Mutations in a nanobody against a death-on-curing family toxin

The starting design is a 121-residue nanobody (VHH) that lays its CDR3 loop and one face of its framework against a mostly helical surface of the target, a type II toxin-antitoxin system death-on-curing family toxin from an Acidobacteriota bacterium. Nothing here is measured in an experiment; both structures and binding effects are computed predictions.

Target sequence: MAEFSYVTVAEAMEMHRLLIDEFGGMHGLRDRGLLEAAIYRPQNGYYDDLIHEAAALMESMAKNHAFLDGNKRISFAVTDTFLRLNGQYLEVEPLTAHQFITNAIGKREFRVRQIREWLSGIAQPVRE

Starting design: EVQLVESGGGLVQAGGSLRLSCAASGRTSSIDAMGWFRQAPGKERTFVARIEWESGTTYYADSVKGRFTISRDNAKNTVYLQMNSLKPEDTAIYYCAAYTVLSEFLVRFYWGQGTQVTVSS

The two are predicted to dock like this:
Amino acid sequence: MAEFSYVTVAEAMEMHRLLIDEFGGMHGLRDRGLLEAAIYRPQNGYYDDLIHEAAALMESMAKNHAFLDGNKRISFAVTDTFLRLNGQYLEVEPLTAHQFITNAIGKREFRVRQIREWLSGIAQPVRE
Amino acid sequence: EVQLVESGGGLVQAGGSLRLSCAASGRTSSIDAMGWFRQAPGKERTFVARIEWESGTTYYADSVKGRFTISRDNAKNTVYLQMNSLKPEDTAIYYCAAYTVLSEFLVRFYWGQGTQVTVSS
Repeated sequence: MAEFSYVTVAEAMEMHRLLIDEFGGMHGLRDRGLLEAAIYRPQNGYYDDLIHEAAALMESMAKNHAFLDGNKRISFAVTDTFLRLNGQYLEVEPLTAHQFITNAIGKREFRVRQIREWLSGIAQPVRE
Repeated sequence: EVQLVESGGGLVQAGGSLRLSCAASGRTSSIDAMGWFRQAPGKERTFVARIEWESGTTYYADSVKGRFTISRDNAKNTVYLQMNSLKPEDTAIYYCAAYTVLSEFLVRFYWGQGTQVTVSS
């Protein structure tokens, strides 16, 4: 059975710490259980493929509010890392990615289906 | 793309030392930090140490503080992990990681393939 490689709770926490160190905001978890729920969501067997799992991961990382700050930032970083672990990456300008996430959340359109469509349009095979 | 190659793993007796190396190649000018994670049998990958590339600031997991030292050679794009006073619980596959900050909002991680460290009593 083809098993994907997944971002771990420890990796997500370290990525978040790096993001806050570099860009500001408040360090720390609000709730470890919410982070675990987001990280393990793609692994529950419900999703059809890698991009579908990535969309679920991205939605939960952004919306579960596991961290005190930077939940939108970490949602993209973790999702990109997840895809890269599995042979793909997101080919998109960073500002454009941020604008998609912010606009979709503001319009209450940041849901698995919409995220999946967006990711499908920008995911590319890793050349190396 | 950034490629990472680890070396220096092996079998060592408890109380002994090993030094791991990880050389980065490719688009290395974008690397902002490098570090090490490890994965013990049957467990998830956990953080060991990280070094910020420009500042040299280091971070360690509590379980390795005082025993492990991370360092870098910027000219060679290489990070080192000096592991002293090794214990059987340090047995794991050790993975090198590189961190690239693409923008204010985007970070990418790159992983090596890992090198086995086995500590026998």

Numbering runs sequentially along each chain, with no antibody scheme, and residues belong to the binder unless marked as the target's. In CDR3, Y99, V101, V107 and F109 rest on target L18, F23, L19 and M15, respectively. F105 lies against target R73 and H98, L106 meets target F76 and P94, and R108 pairs with target D80. Outside the loop, E1 forms a salt bridge with target R84, R45 with target E11, and R50 with target E14 and D21. Each variant is built on and compared with the baseline, the best design so far.

With V101F+L106I+V107L, the predicted association of this binder with the target seems to hold. The original side chains touch target F23, F76, P94 and L19, and all the replacements stay hydrophobic, which may be why they are tolerated. The variant cannot be placed reliably on the target, so its contacts are unknown. The starting design remains the baseline.

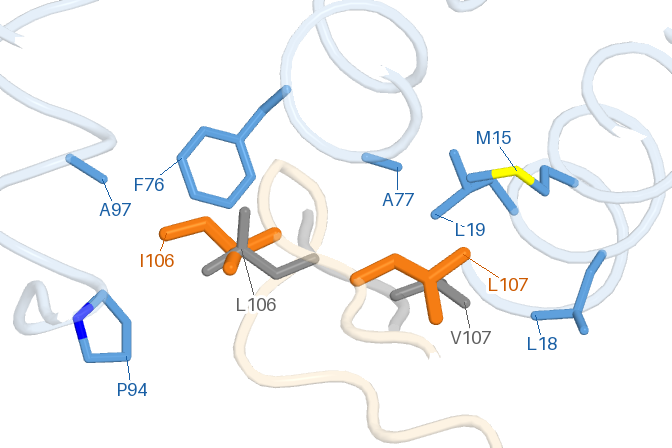
V107L and L106I near target L19, F76 and P94, with old side chains in gray, new ones in orange and target residues in blue. Throughout, dashed lines are the polar contacts of just the one model drawn; the text follows the consensus of the predictions, so the two can differ.

F105V+L106N+F109Y is annotated as affinity-reducing in the prediction and is dropped. It removes the ring lying against target R73 and H98, puts a polar amide where leucine meets target F76 and P94, and adds a hydroxyl to the ring on target M15. Poorer hydrophobic packing is plausible, but the new geometry is uncertain and no single mutation can be blamed.

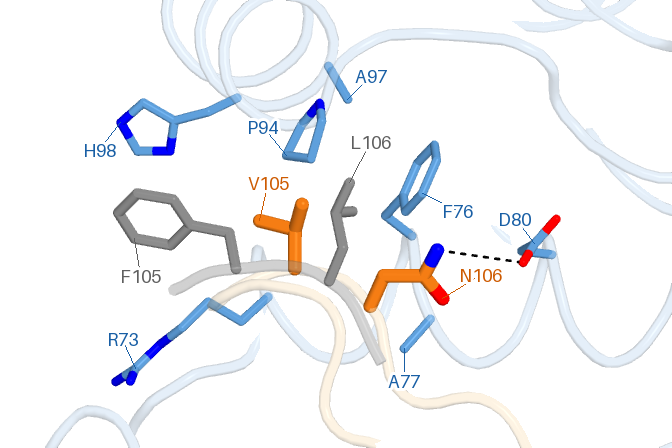
F105V and L106N with target R73, F76, P94 and H98.

The S103N+F109W variant is predicted to be a weaker binder than the baseline. S103 sits against target P94 and F109 against target M15. Both replacements are larger and might crowd those sites, although there is no dependable model of the complex to confirm it. Neither is kept.

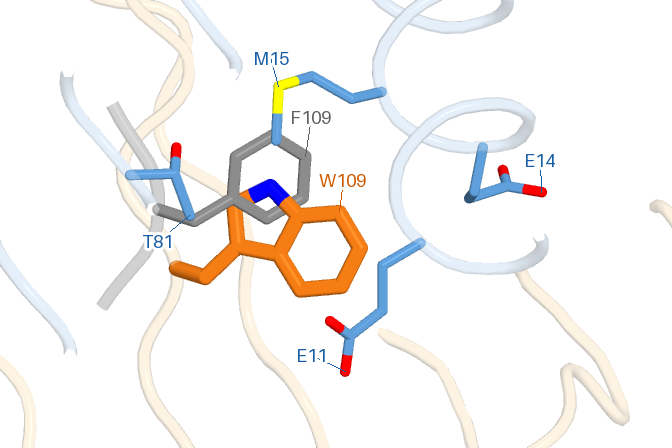
F109W with target E11, E14, M15 and T81.

Y59I+L102V+L106N is computed to be binding-neutral, and the baseline stays. Y59 in CDR2 only grazes target D21, as L102 does target P94, so they probably have little to lose. L106 packs against target F76 and P94, yet the variant tolerates asparagine there. Its contacts are unresolved, but the result suggests that L106N alone does not explain the decline of F105V+L106N+F109Y.

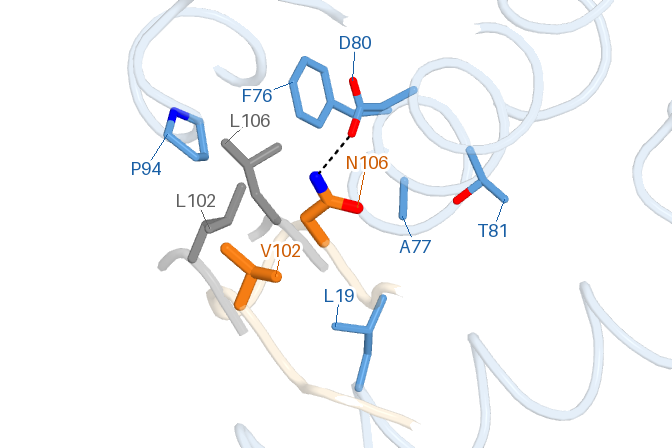
L106N and L102V with target F76, D80 and P94.

With V101Y+F105L+R108N, the modelled association seems to deteriorate, and the variant is set aside. Tyrosine adds bulk beside target F23, and leucine replaces the ring against target R73 and H98. Asparagine cannot reproduce the salt bridge from R108 to target D80, and may be too short to keep its hydrogen bond to the backbone of target L90. Without a trustworthy structure, the cause remains open.

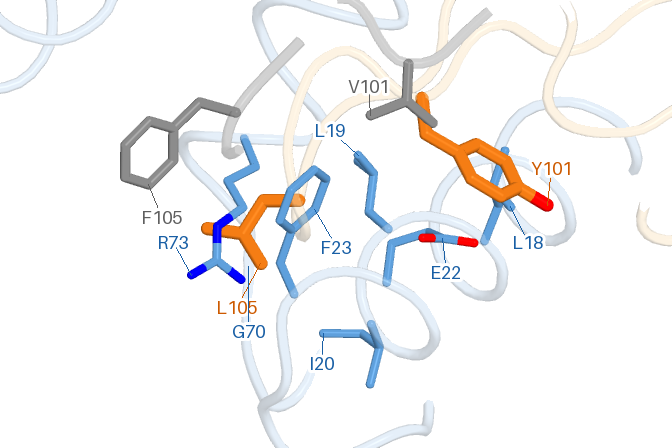
F105L and V101Y laid onto the earlier design's pose, near target E22, F23 and R73.

F105G+L106I+R108I is annotated as strongly affinity-enhancing in the prediction and becomes the baseline. G105 only brushes target L19, F23 and R73, while its neighbor E104 gains packing against target P94, L95 and H98. Removing the ring, or adding glycine's backbone freedom, may let the loop settle differently. I106 keeps the contacts with target F76 and P94.

I108 gives up the salt bridge to target D80 and the hydrogen bond to target L90, but still packs against target R84 and no longer holds a positive charge beside it. Relief of that repulsion may contribute too, though the mutations arrive together and their effects cannot be separated.

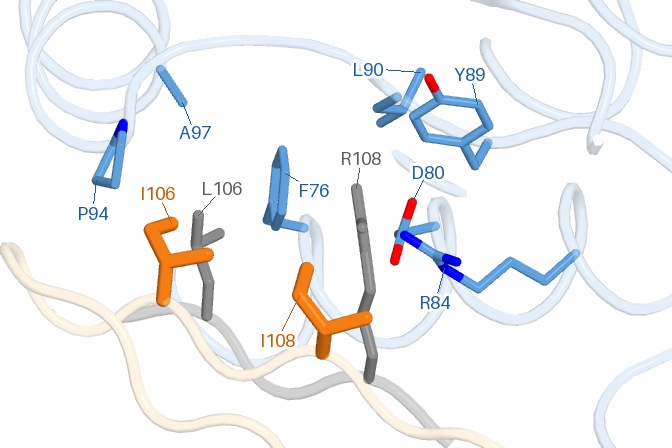
R108I and L106I with target F76, D80, R84 and P94.

The E104R+I106V+F109P variant is predicted to be a far weaker binder than the baseline and is discarded. Arginine reverses the charge beside target P94, L95 and H98, and valine shortens the side chain on target F76 and P94. Proline removes a ring that now touches target M15, L18 and A77, and also restricts the backbone. Any of these could hurt; how the variant sits is unclear.

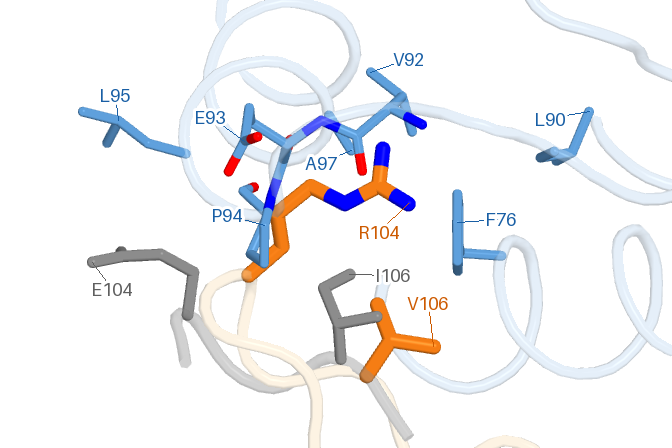
E104R and I106V laid onto the earlier design's pose, near target F76, P94 and L95.

V101K+V107L is a predicted gain for binding, and both mutations are carried forward. K101 keeps valine's packing against target E22 and F23, and adds a salt bridge to that glutamate and a hydrogen bond to its backbone. L107 retains target L18, L19 and F23 and also reaches target E22. Longer side chains appear to suit this helix, where an acidic residue borders a hydrophobic patch.

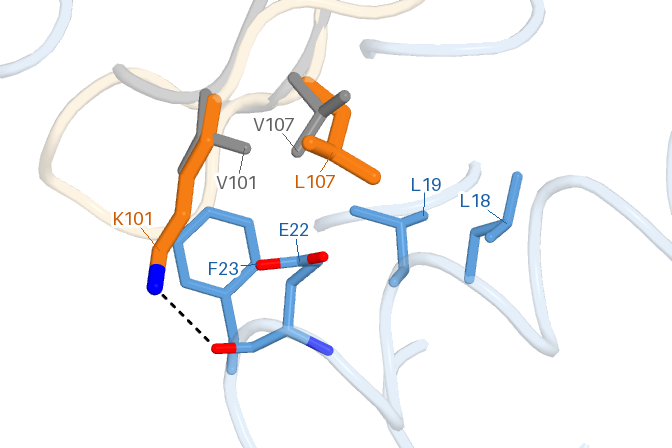
V107L and V101K with target L18, L19, E22 and F23.

With Y99H+G105Q+F109Q, the computed association seems to deteriorate sharply, leaving the baseline unchanged. Y99 lies against target L18 and E22 and hydrogen-bonds to the latter, which the shorter histidine may not manage. Glutamine restores a side chain at 105, and at 109 it offers a polar group to the nonpolar target M15, L18 and A77. These are possible costs only, since the variant's placement is uncertain.

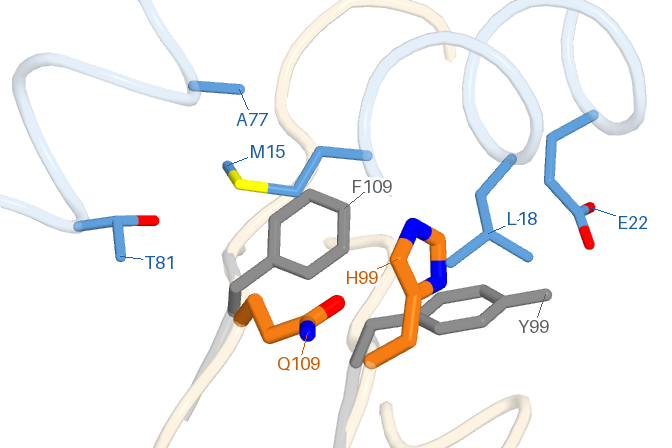
F109Q and Y99H laid onto the earlier design's pose, near target M15, L18, E22 and A77.

E54R+K101F+F109Y is annotated as strongly affinity-enhancing in the prediction and becomes the baseline. F101 loses lysine's salt bridge and hydrogen bond but spans target L18, E22 and F23, suggesting that broad aromatic packing can stand in for the charge pair. Y109 keeps target M15 while letting go of target L18 and A77. Position 54 in CDR2 has no persistent contact before or after.

The framework also shifts. R45 trades its packing on target E11 for target L85 and a hydrogen bond to the backbone of target Y6, F37 and F47 leave target E14, and R50 comes near the like-charged target R17. This mix of gains and losses does not fully explain so large an improvement.

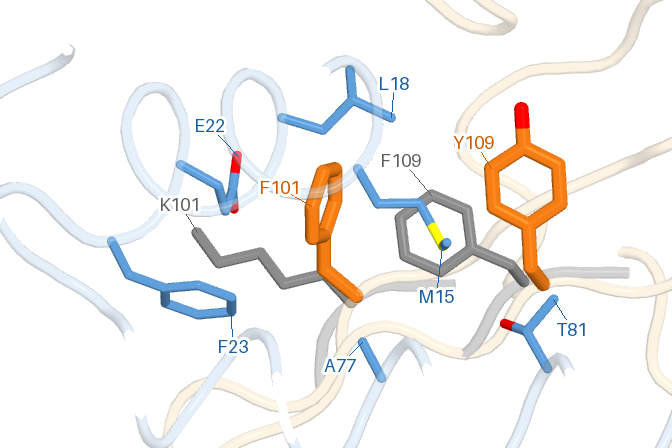
F109Y and K101F with target M15, L18, E22 and F23.

The L102F+L107S+Y110F variant is expected to be a much weaker binder than the baseline and is not kept. F102 and F110 preserve the contacts with target P94 and R84, respectively. L107, however, now fills a hydrophobic site formed by target M15, L19 and A77, and serine merely skims that region. This lost packing is the likeliest cause, although E1 also leaves target Y89 and R45 loses its hydrogen bond to target Y6, while R50 gains target L18.

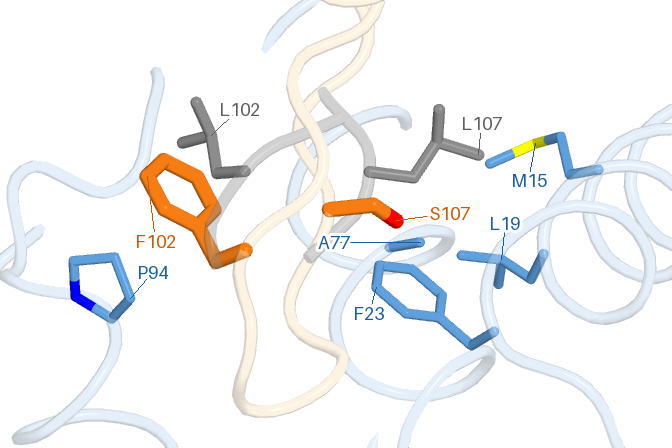
L107S and L102F with target M15, L19, A77 and P94.

F101A+G105F+I106L is a large predicted loss for binding, so the baseline stands. Alanine removes the ring covering target L18, E22 and F23, while the other mutations restore the starting residues near target R73 and F76. No reliable structure emerges, but the result fits the idea that this loop benefits from bulk at 101 and from its absence at 105.

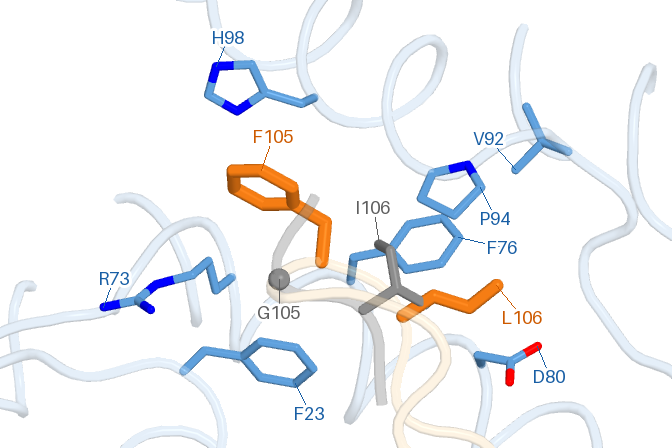
G105F and I106L with target F23, R73, F76 and P94.

With F101E+G105L+I106V, the predicted association seems to deteriorate severely, and the mutations are dropped. Glutamate replaces the ring beside target E22, where it could be repelled. Leucine takes away glycine's flexibility, and valine offers less surface to target F76 and P94. This reading rests on the baseline's contacts, because the variant's own are not established.

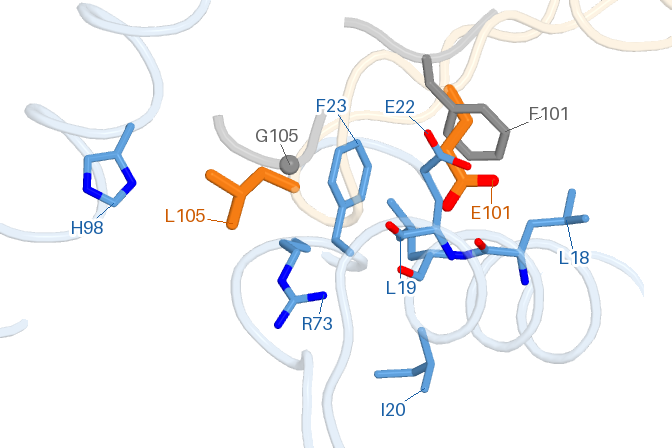
G105L and F101E laid onto the earlier design's pose, near target E22, F23 and R73.

E104L+I106W+L107W is annotated as strongly affinity-reducing in the prediction and is rejected. Leucine removes the charge beside target P94, L95 and H98. Tryptophans replace I106, on target F76 and P94, and L107, on target M15, L19 and A77. The binding arrangement is uncertain, but adjacent indole rings may simply be too large for these sites, however hydrophobic they are.

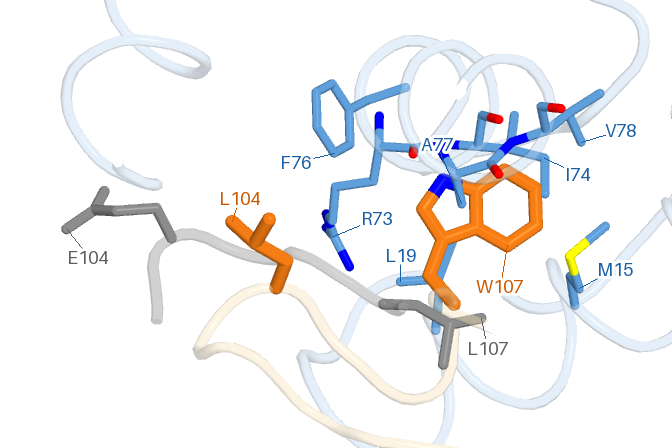
E104L and L107W laid onto the earlier design's pose, near target M15, L19, F76 and A77.

The F101L+L102V+S103N variant is modelled as a far weaker binder than the baseline and is not adopted. L101 holds target E22 and F23 but no longer reaches target L18. V102 still touches target P94, whereas N103 loses serine's faint contact with it. Elsewhere, F37 gains target E11, E44 hydrogen-bonds to target Y40, and E52 approaches the like-charged target D21. Reduced coverage at 101 and that repulsion may matter, but the contact changes look modest for such a drop.

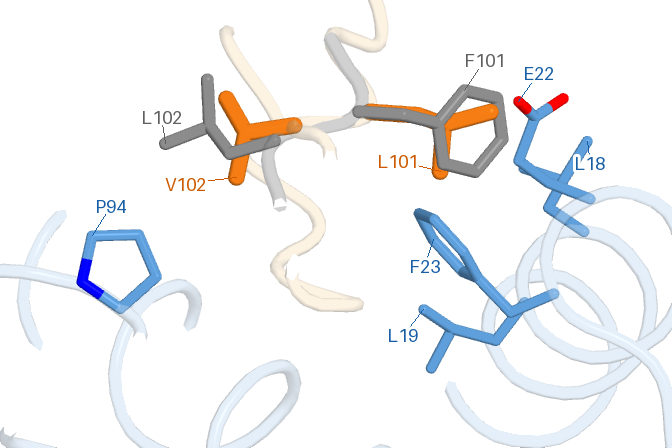
F101L and L102V with target L18, E22, F23 and P94.

S103T+L107E+Y110R is computed to be a large loss for binding, and the baseline is retained. Threonine is a small change at the edge of target P94. Glutamate would bring a charge into the hydrophobic site at target M15, L19 and A77, and arginine would put a positive charge where tyrosine rests on target R84. Both look unfavorable, though the variant cannot be positioned well enough to check.

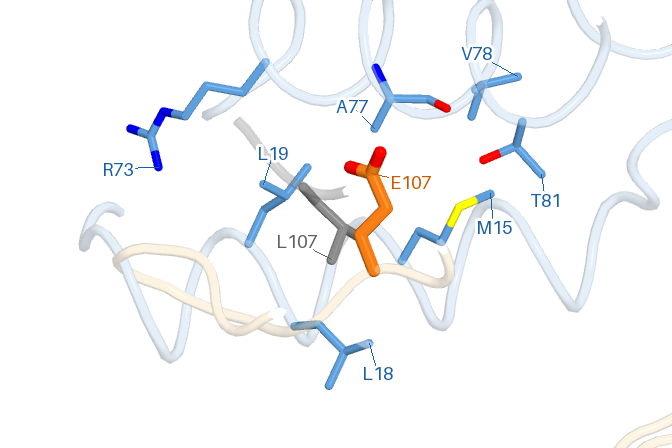
L107E laid onto the earlier design's pose, near target M15, L19 and A77.

The best design overall carries E54R+V101F+F105G+L106I+V107L+R108I+F109Y. It is predicted to bind far better than the starting design, and its interface is modelled with confidence. It includes V101F+L106I+V107L, a set that makes no clear difference on the starting design, so the value of these mutations may depend on the rest of the loop.

Final design: EVQLVESGGGLVQAGGSLRLSCAASGRTSSIDAMGWFRQAPGKERTFVARIEWRSGTTYYADSVKGRFTISRDNAKNTVYLQMNSLKPEDTAIYYCAAYTFLSEGILIYYWGQGTQVTVSS

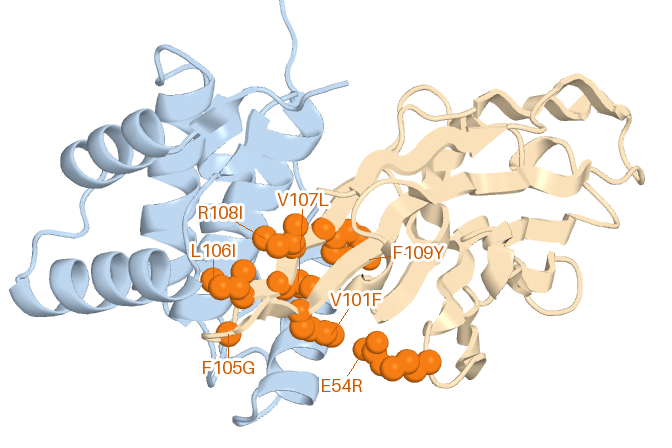
The whole final complex, with the target in pale blue, the binder in pale orange and side chains that differ from the start as orange spheres.

Against this target, the predictions favor a largely hydrophobic CDR3 with side chains sized to their sites. Aromatic residues at 99, 101 and 109 cover the helix bearing target M15, L18, E22 and F23. Medium aliphatic residues suit 106, against target F76 and P94, and 107, against target M15, L19 and A77. Glycine is favored at 105, alongside E104 on target P94, L95 and H98, and the uncharged I108 and Y110 rest on target R84. Around the loop, E1, R45 and R50 keep salt bridges to target R84, E11 and E14, respectively.

The predictions disfavor alanine, leucine or glutamate in place of F101, asparagine at 103, replacing E104, restoring a large side chain at 105, serine, glutamate or tryptophan at 107, proline, glutamine or tryptophan at 109, and arginine at 110. Every variant combines mutations, so each of these preferences is an inference from combinations.